Mutating a nanobody against a Bacteroidota host attachment protein

The target is a host attachment protein from Bacteroidota, or possibly one domain of it: MKNIGLWLDTHKAYLITLTGLEATIERIDSEVETRERIPGEGDDQTRFKGGFGTQFVDHERTKEARVNNQKKEYFHRLTDEIMNADNIYIFGPAETKIDFKNHLESNKELFKKVVAIETADSMTENQLKAKVLAFFR

The starting nanobody, numbered sequentially rather than by an antibody scheme: QVQLVESGGGLVQAGGSLRLSCAASGSTISDYPVGWYRQAPGKQRDFLAVINPRGDAFYADSVKGRFTISRDNAKNTAYLQMNSLKVEDTAVYYCAAGEVGDDDVDYWGQGTQVTVSS

Folding the sequences together gives this model.
């Protein structure tokens, strides 16, 4: 039986894998940029207003599309790491774990292995391992 | 569309026991995890227990050893046996089939009240 705890936020995930009584932990970094800084940031409109209002709108749409693609790639990678689990426990800050849950819904067989989703703040690696060990025990 | 109905709550003295039921209708729940949650006034909804389709059960630390989750797929029903109840167990208890996050409020039913008196 392979049990996995997955703690995630927008920036990183920790994959805690239980095989029997042994626990391993792996960090997976996200490439998602939750806030993109543009040179001269602030209200960026002031730097782009030289008759480039259309360019400003295209920039915001391009930035949003890039963040959405980065999030999809992050979640796709996490999905691959948990694909062979028998039971999956997901925890972390509220919005990111729900976004990942929604990503998983398209894979119905994997989604049925998600046994719980809980809100949790950042933890040390030792706290993460202890929480996952306690959940599956 | 599945409908979940919690029952079996009530008033009980500390140290006592209650058995909650989660009856499903409209669709079978046999392929899904079934979970129990509770919410006390002014608090977040807390995870208590979950049972997967194979019958493996997992518990929150706060109830481990006192609560037992089970399921009867032939009756499309899950149960939460609660022993050694404490005043701190006073809450509305909810069940859910399929995974719901603790902020997915549209899925939750009305729940069943459990009140533990000292």
């Amino acid at each position: 039986m392979k049990n996995i705890g997955l703690w995630l936020d927008t920036h990183k995930a920790y994959l805690i894998t239980l095989t029997g009584l042994e626990a391993t932990i792996e960090r997976i970094d996200s490439e998602v940029e939750t806030r993109e800084r543009i040179p001269g940031e602030g209200d960026d409109q002031t730097r782009f207003k030289g008759g480039f209002g259309t360019q400003f709108v295209d920039h915001e749409r391009t930035k949003e599309a890039r963040v959405n693609n980065q999030k999809k790639e992050y979640f796709h990678r996490l999905t691959d790491e948990i694909m062979n689990a028998d039971n999956i426990y997901i925890f972390g800050p509220a919005e990111t774990k729900i976004d990942f849950k929604n990503h998983l819904e398209s894979n119905k067989e994997l989604f049925k292995k998600v046994v719980a989703i809980e809100t949790a703040d950042s933890m040390t690696e030792n706290q993460l391992k202890a929480k996952v060990l306690a959940f599956f025990r | 569309q599945v409908q979940l109905v919690e029952s079996g709550g009530g008033l009980v003295q500390a140290g006592g026991s209650l058995r909650l039921s989660c009856a499903a209708s409209g669709s079978t729940i046999s392929d899904y995890p079934v979970g129990w949650y509770r919410q006390a006034p002014g608090k977040q909804r807390d995870f208590l227990a979950v049972i997967n389709p194979r019958g493996d059960a997992f518990y929150a630390d706060s109830v481990k050893g006192r609560f037992t989750i089970s399921r009867d797929n032939a009756k499309n029903t899950a149960y939460l046996q609660m022993n050694s109840l404490k005043v701190e167990d006073t809450a509305v208890y909810y069940c859910a089939a399929g995974e719901v996050g603790d902020d997915d409020v549209d899925y939750w039913g009305q729940g069943t009240q459990v009140t533990v008196s000292s």

The structures and binding effects described here are all model predictions, and experiments might show something different.

1. N52Y+R54E+D102F+D103A is expected to reduce affinity greatly relative to the starting design, our initial incumbent. In the nanobody's CDR2 loop, N52 hydrogen-bonds to target N87, and R54 grazes target M1, D86 and N87. In CDR3, D102 hydrogen-bonds to target T119, while D103 has no steady partner. The mutant cannot be placed reliably on the target, so its contacts are unknown. Tyrosine may crowd target N87, or glutamate may repel target D86, but simultaneous mutations do not let us assign blame.

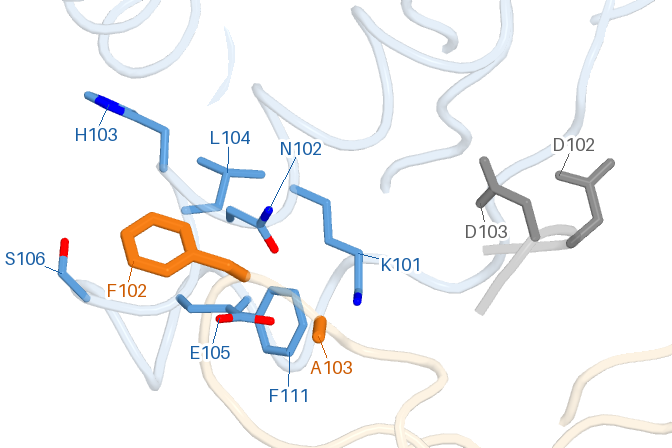
D102F and D103A are shown with target K101, E105 and F111, with old side chains in gray, new ones in orange and target residues in blue. These views use one predicted model apiece and draw its polar contacts as dashes; a bond that most other predictions lack is treated as absent in the text.

2. F58M is predicted to destabilize the complex severely. The incumbent's F58, in CDR2, rests against target N87, V115, F135 and F136, a largely hydrophobic patch. With methionine, no dependable binding geometry emerges. Methionine is also hydrophobic, but it is flexible and lacks a flat face, so this patch probably needs the ring's shape as well as its greasiness.

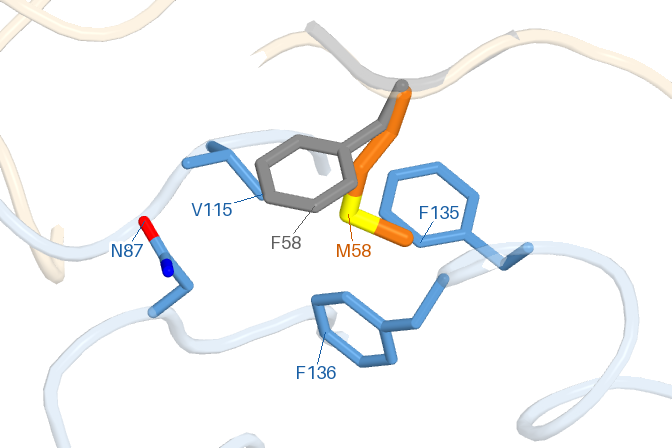
F58M is shown among target N87, V115, F135 and F136.

3. With P33N+D56N+G101F+D102W, predicted binding is much weaker. P33 in CDR1 normally lies against target K112 and V115, D56 in CDR2 brushes target M1 and N87, and G101 in CDR3 just reaches target I117. This design makes position 33 polar and puts adjacent aromatic rings in CDR3, one replacing the aspartate that bonds to target T119. Either change could be costly, but the modelled complex is too uncertain to say.

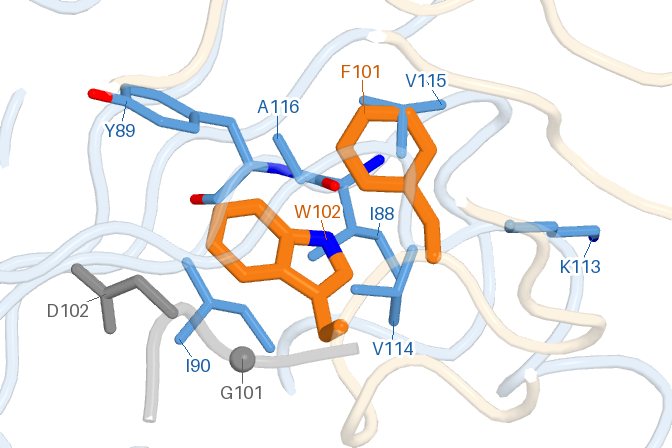
G101F and D102W appear with target residues including Y89, V114 and V115.

4. D56P is expected to hurt badly. The nanobody's D56 makes only glancing contact with target M1 and N87, so lost contacts hardly explain the result, and the mutant has no trustworthy placement to inspect. Proline restricts the backbone and removes its amide hydrogen, which may distort CDR2. A residue can matter for loop shape while contributing little directly to the interface.

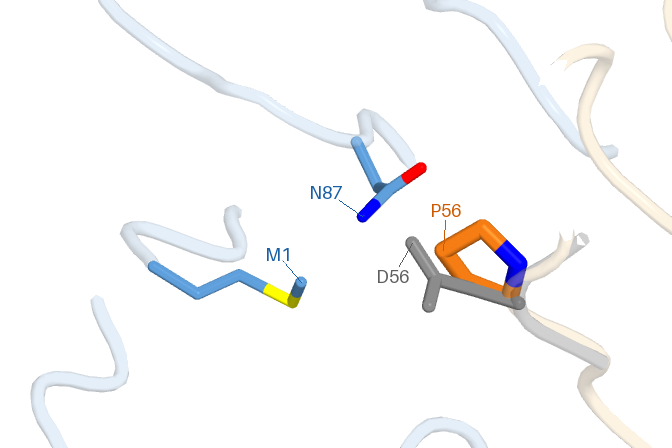
D56P is drawn beside target M1 and N87.

5. Y59R makes predicted binding far weaker. This CDR2 tyrosine only skims target A134 and F135, yet with arginine there the model finds no convincing way to dock the nanobody. The contacts do not account for this. One possibility is that the tyrosine supports the stretch of nanobody that presents its neighbor, F58.

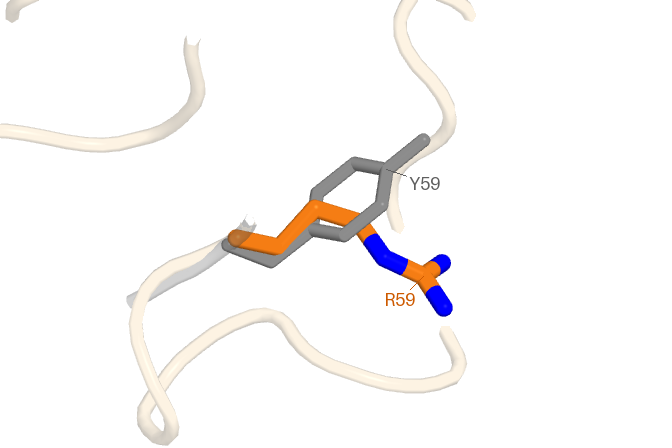
Y59R is shown with no target residue near enough to draw.

6. D102L is expected to enhance affinity, and this design becomes the incumbent. The CDR3 aspartate hydrogen-bonds to the backbone and side chain of target T119, whereas leucine gives up those bonds and packs against target I117. Hydrogen bonds are not automatically worth keeping, because a charged group must shed water to make them. A nonpolar contact appears to be the better trade here. The aromatic residues tried at 102 came with other mutations, so they offer no clean comparison.

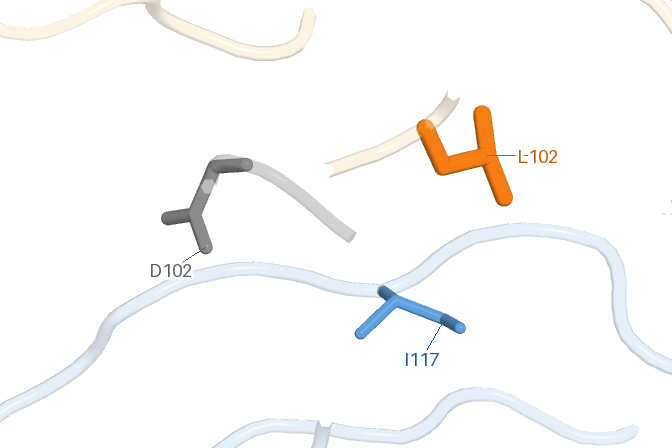
D102L is shown next to target I117.

7. Y32D, made with D102L in place, is predicted to destabilize the complex markedly. The CDR1 tyrosine packs against target K112, while the shorter aspartate scarcely reaches it. An acid near a lysine sounds attractive, but no new salt bridge appears. Lysine also has a long hydrocarbon stem, and covering it with a ring seems more useful than adding a charge beside the nanobody's D31, which already pairs with that lysine.

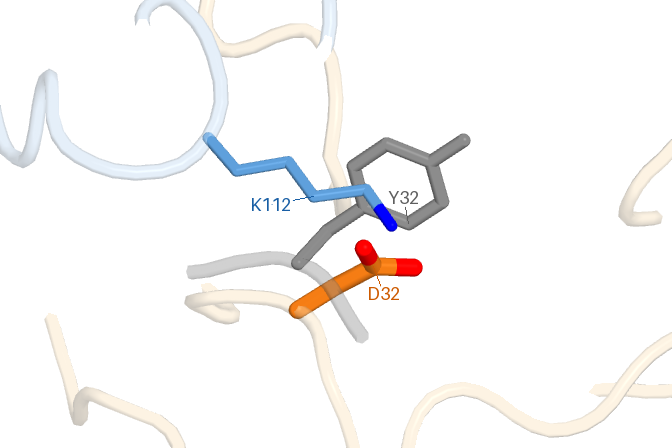
Y32D is shown with target K112.

8. D56E leaves predicted binding about the same. The longer acid in CDR2 reaches a hydrogen bond with target N87, where the aspartate only brushes target M1. The nanobody's R54 also gains hydrogen bonds to target N87 and the backbone of target D86. These bonds may do little more than replace bonds to water. The incumbent still carries D102L alone.

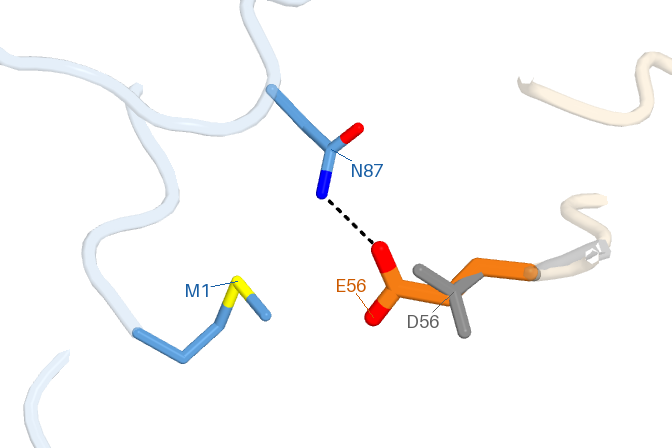
D56E appears alongside target M1 and N87.

9. N52T+D56E+G101M+D103S is predicted to stabilize the complex, and all these mutations join D102L in the incumbent. In CDR2, T52 loses the asparagine's hydrogen bond to target N87, but E56 bonds to that residue and packs against target M1. In CDR3, M101 lightly touches target K101, V114, V115 and I117, where glycine has no steady contact. S103 gives up the packing on target I98 that D103 makes in the previous incumbent, and only grazes target K101. Meanwhile the nanobody's L102 gains packing against target K101 and F111. The benefit may come from CDR3 settling differently, though no single mutation can take the credit.

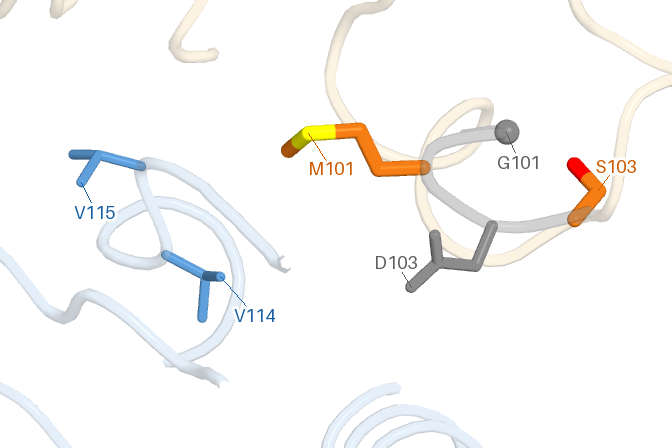
G101M and D103S are drawn with target V114 and V115.

10. V100T is expected to have little effect on affinity and is not carried forward. Neither valine nor threonine at this CDR3 position keeps a steady contact with the target. They are branched side chains of similar size, so the swap probably leaves the loop much as it is.

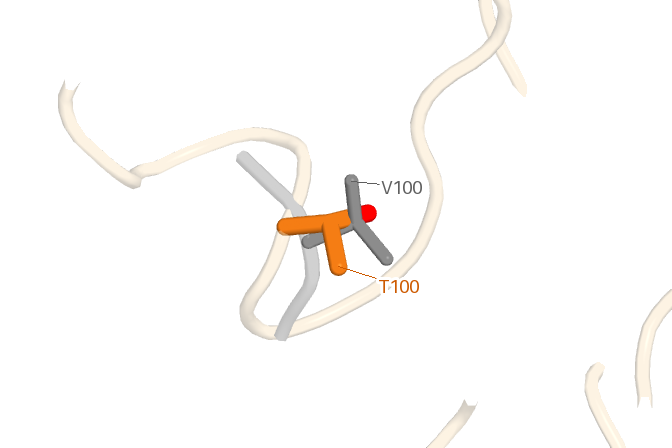
V100T is shown without target residues, as none is close enough.

11. For P33V+Y59F+E99T+L102I, predicted binding is far weaker. In the incumbent, Y59 and E99 touch target F135 and F111 only lightly, whereas P33 packs against target K112 and V115. L102 nestles against target K101, E105 and F111, with a backbone hydrogen bond to that lysine. The mutant has no reliable bound arrangement. Losing proline's rigidity or moving leucine's branch point could spoil a close fit, but the effects cannot be separated.

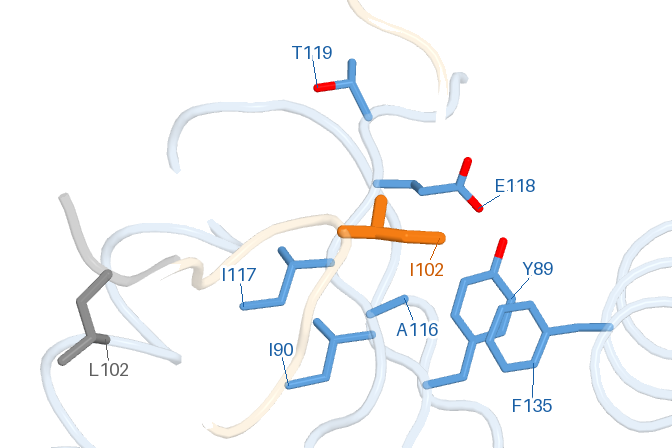
L102I is shown with target residues including I117, E118 and T119.

12. D31W is expected to reduce affinity sharply. D31, in CDR1, packs against target K112 and forms a salt bridge with it. Tryptophan cannot supply that negative charge and needs much more room. The mutant's position on the target is uncertain, so either the lost charge pairing or the added bulk could be responsible.

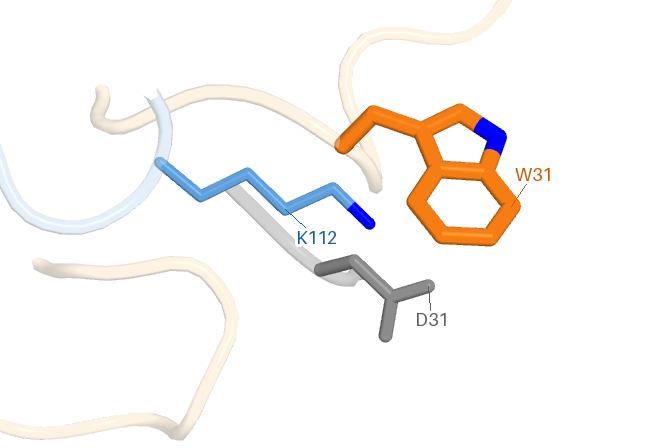
D31W is drawn beside target K112.

13. Y32F+P33A+E56F+G98L is predicted to destabilize the complex greatly. The nanobody shifts on the target, and F56 trades glutamate's hydrogen bond for packing against target N87, V115, F135 and F136, the patch F58 occupies in the starting design. F32, A33 and CDR3's L98 have no steady contacts, D31 loses its salt bridge, and framework F47 leaves target A116. A new salt bridge from R54 to target D86 and packing of E99 on target K112 evidently fail to compensate. Attractive local contacts can accompany a poorer overall fit.

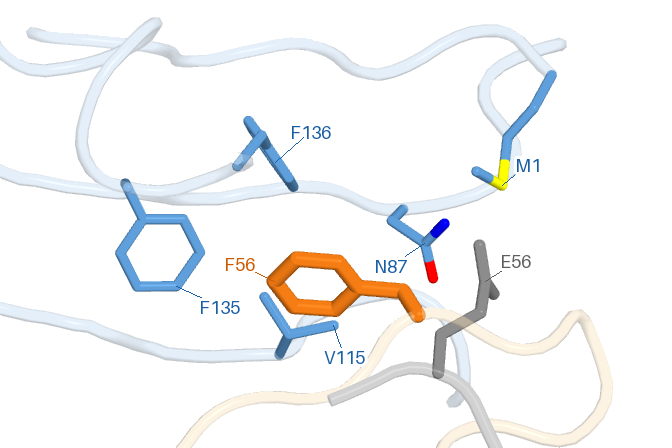
E56F is shown among target M1, N87, V115, F135 and F136.

14. D31M+G98L+M101R+S103G is expected to hurt a great deal. M31 cannot form the salt bridge and merely grazes target K112. In CDR3, L98 only skims target F111 and V114, R101 and G103 have no lasting contacts, and L102 loses its packing against target K101 and F111. Arginine plausibly suits this partly hydrophobic, lysine-bearing surface less well than methionine does, but both CDR1 and CDR3 lose contacts, so the cause may be shared.

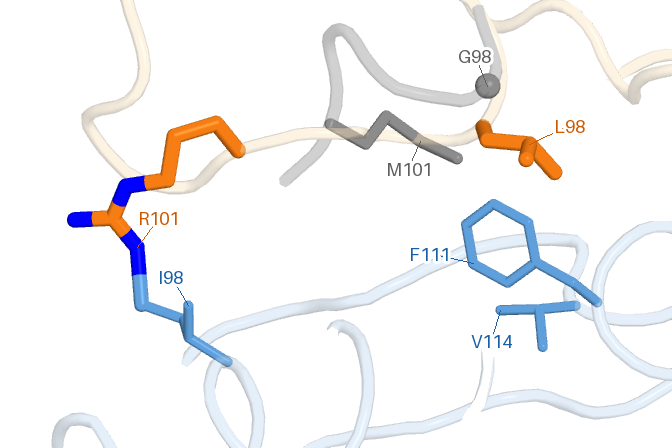
G98L and M101R appear with target I98, F111 and V114.

15. Predicted binding is weaker with D31Y+Y32F+E99A+L102G. Y31 loses the salt bridge and hardly touches target K112, although F32 still packs there. A99 exchanges a faint contact with target F111 for one with target V114. G102, lacking a side chain, keeps only a slight touch on target K101, and the nanobody's P33 loses its packing on target V115. The missing salt bridge and leucine are the likeliest costs, though neither is isolated.

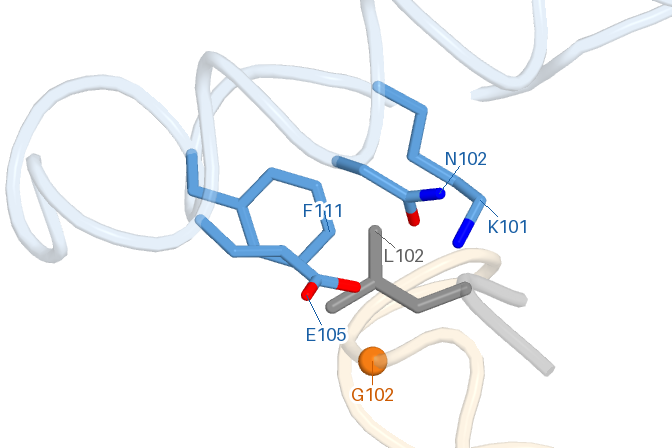
L102G is shown with target K101, N102, E105 and F111.

16. P33R+R54G+E56S+M101F is expected to reduce affinity drastically. No credible complex is modelled, so we can reason only from the incumbent. Arginine at nanobody position 33 would bring a long, positive side chain up to target K112, and serine at 56 is probably too short to reproduce glutamate's contacts with target M1 and N87. R54 and M101 touch the target only lightly, and the effects of replacing them remain unresolved.

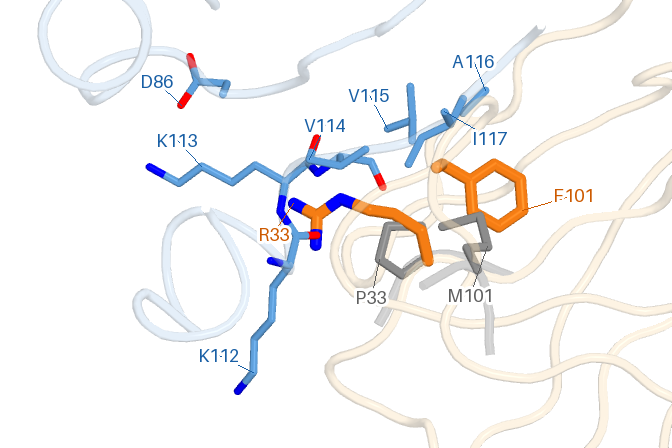
P33R and M101F are drawn with target residues including K112, V114, V115 and I117.

17. S103R is expected to help, and it is carried into the incumbent. The CDR3 serine grazes target K101, while arginine has no steady target contact, so direct interactions do not explain the gain. Nearby, however, the nanobody's M101 now packs against target F111 and V114. Arginine may favor a loop shape that seats the methionine more closely.

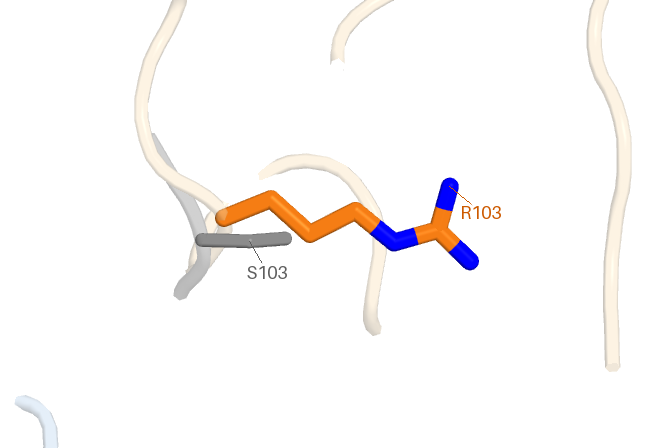
S103R is shown alone, with no target residue within drawing range.

18. D31E+P33W+F58W+L102N is predicted to destabilize the complex heavily, so the incumbent stands. Each mutation alters a nanobody residue that packs on the target, and the mutant cannot be positioned with any certainty. Glutamate keeps the charge at 31 but changes its reach, and the tryptophans may be too large for their sites. Asparagine puts a polar group where leucine meets target K101, E105 and F111. Any of these could contribute.

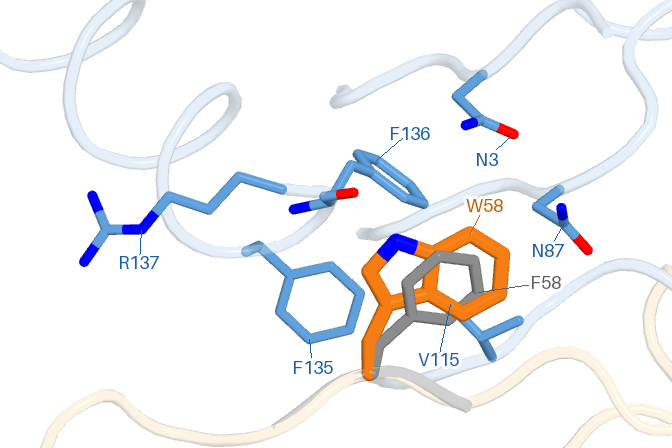
F58W is shown with target residues including N87, V115, F135 and F136.

The best design overall is design 17, which carries N52T+D56E+G101M+D102L+D103R. Its interface is modelled with confidence, and its predicted binding is far stronger than that of the starting nanobody.

Its sequence is: QVQLVESGGGLVQAGGSLRLSCAASGSTISDYPVGWYRQAPGKQRDFLAVITPRGEAFYADSVKGRFTISRDNAKNTAYLQMNSLKVEDTAVYYCAAGEVMLRDVDYWGQGTQVTVSS

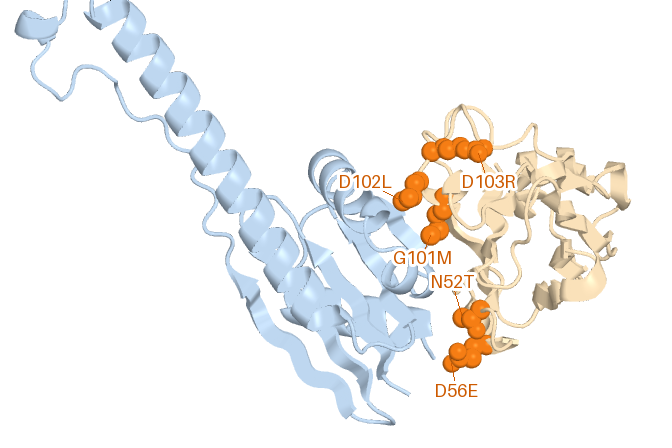
The whole final complex is shown with the target in pale blue, the nanobody in pale orange and the side chains that differ from the start as orange spheres.

Against this target, the predictions favor closely fitted hydrophobic packing supported by a few polar contacts. In CDR1, they favor an acid at 31 to pair with target K112, an aromatic ring at 32 to cover that lysine, and proline at 33 against target K112 and V115, although proline is only ever replaced alongside other mutations. In CDR2, they favor phenylalanine at 58 against target N87, F135 and F136. Glutamate at 56 reaches target M1 and N87 but brings no clear predicted gain alone. The nanobody's F47 and V50 add packing along target V115, A116 and E118, and its K64 bonds to the backbone of target A134, though these positions are not tested by mutation.

In CDR3, the predictions favor leucine over aspartate at 102, with methionine at 101 joining it around target F111. Arginine at 103 seems to help indirectly, and position 100 accepts valine or threonine. The predictions argue against tryptophan at 31, aspartate at 32, proline at 56, methionine at 58 and arginine at 59, and against combinations that gain new contacts while pulling CDR1 away from target K112.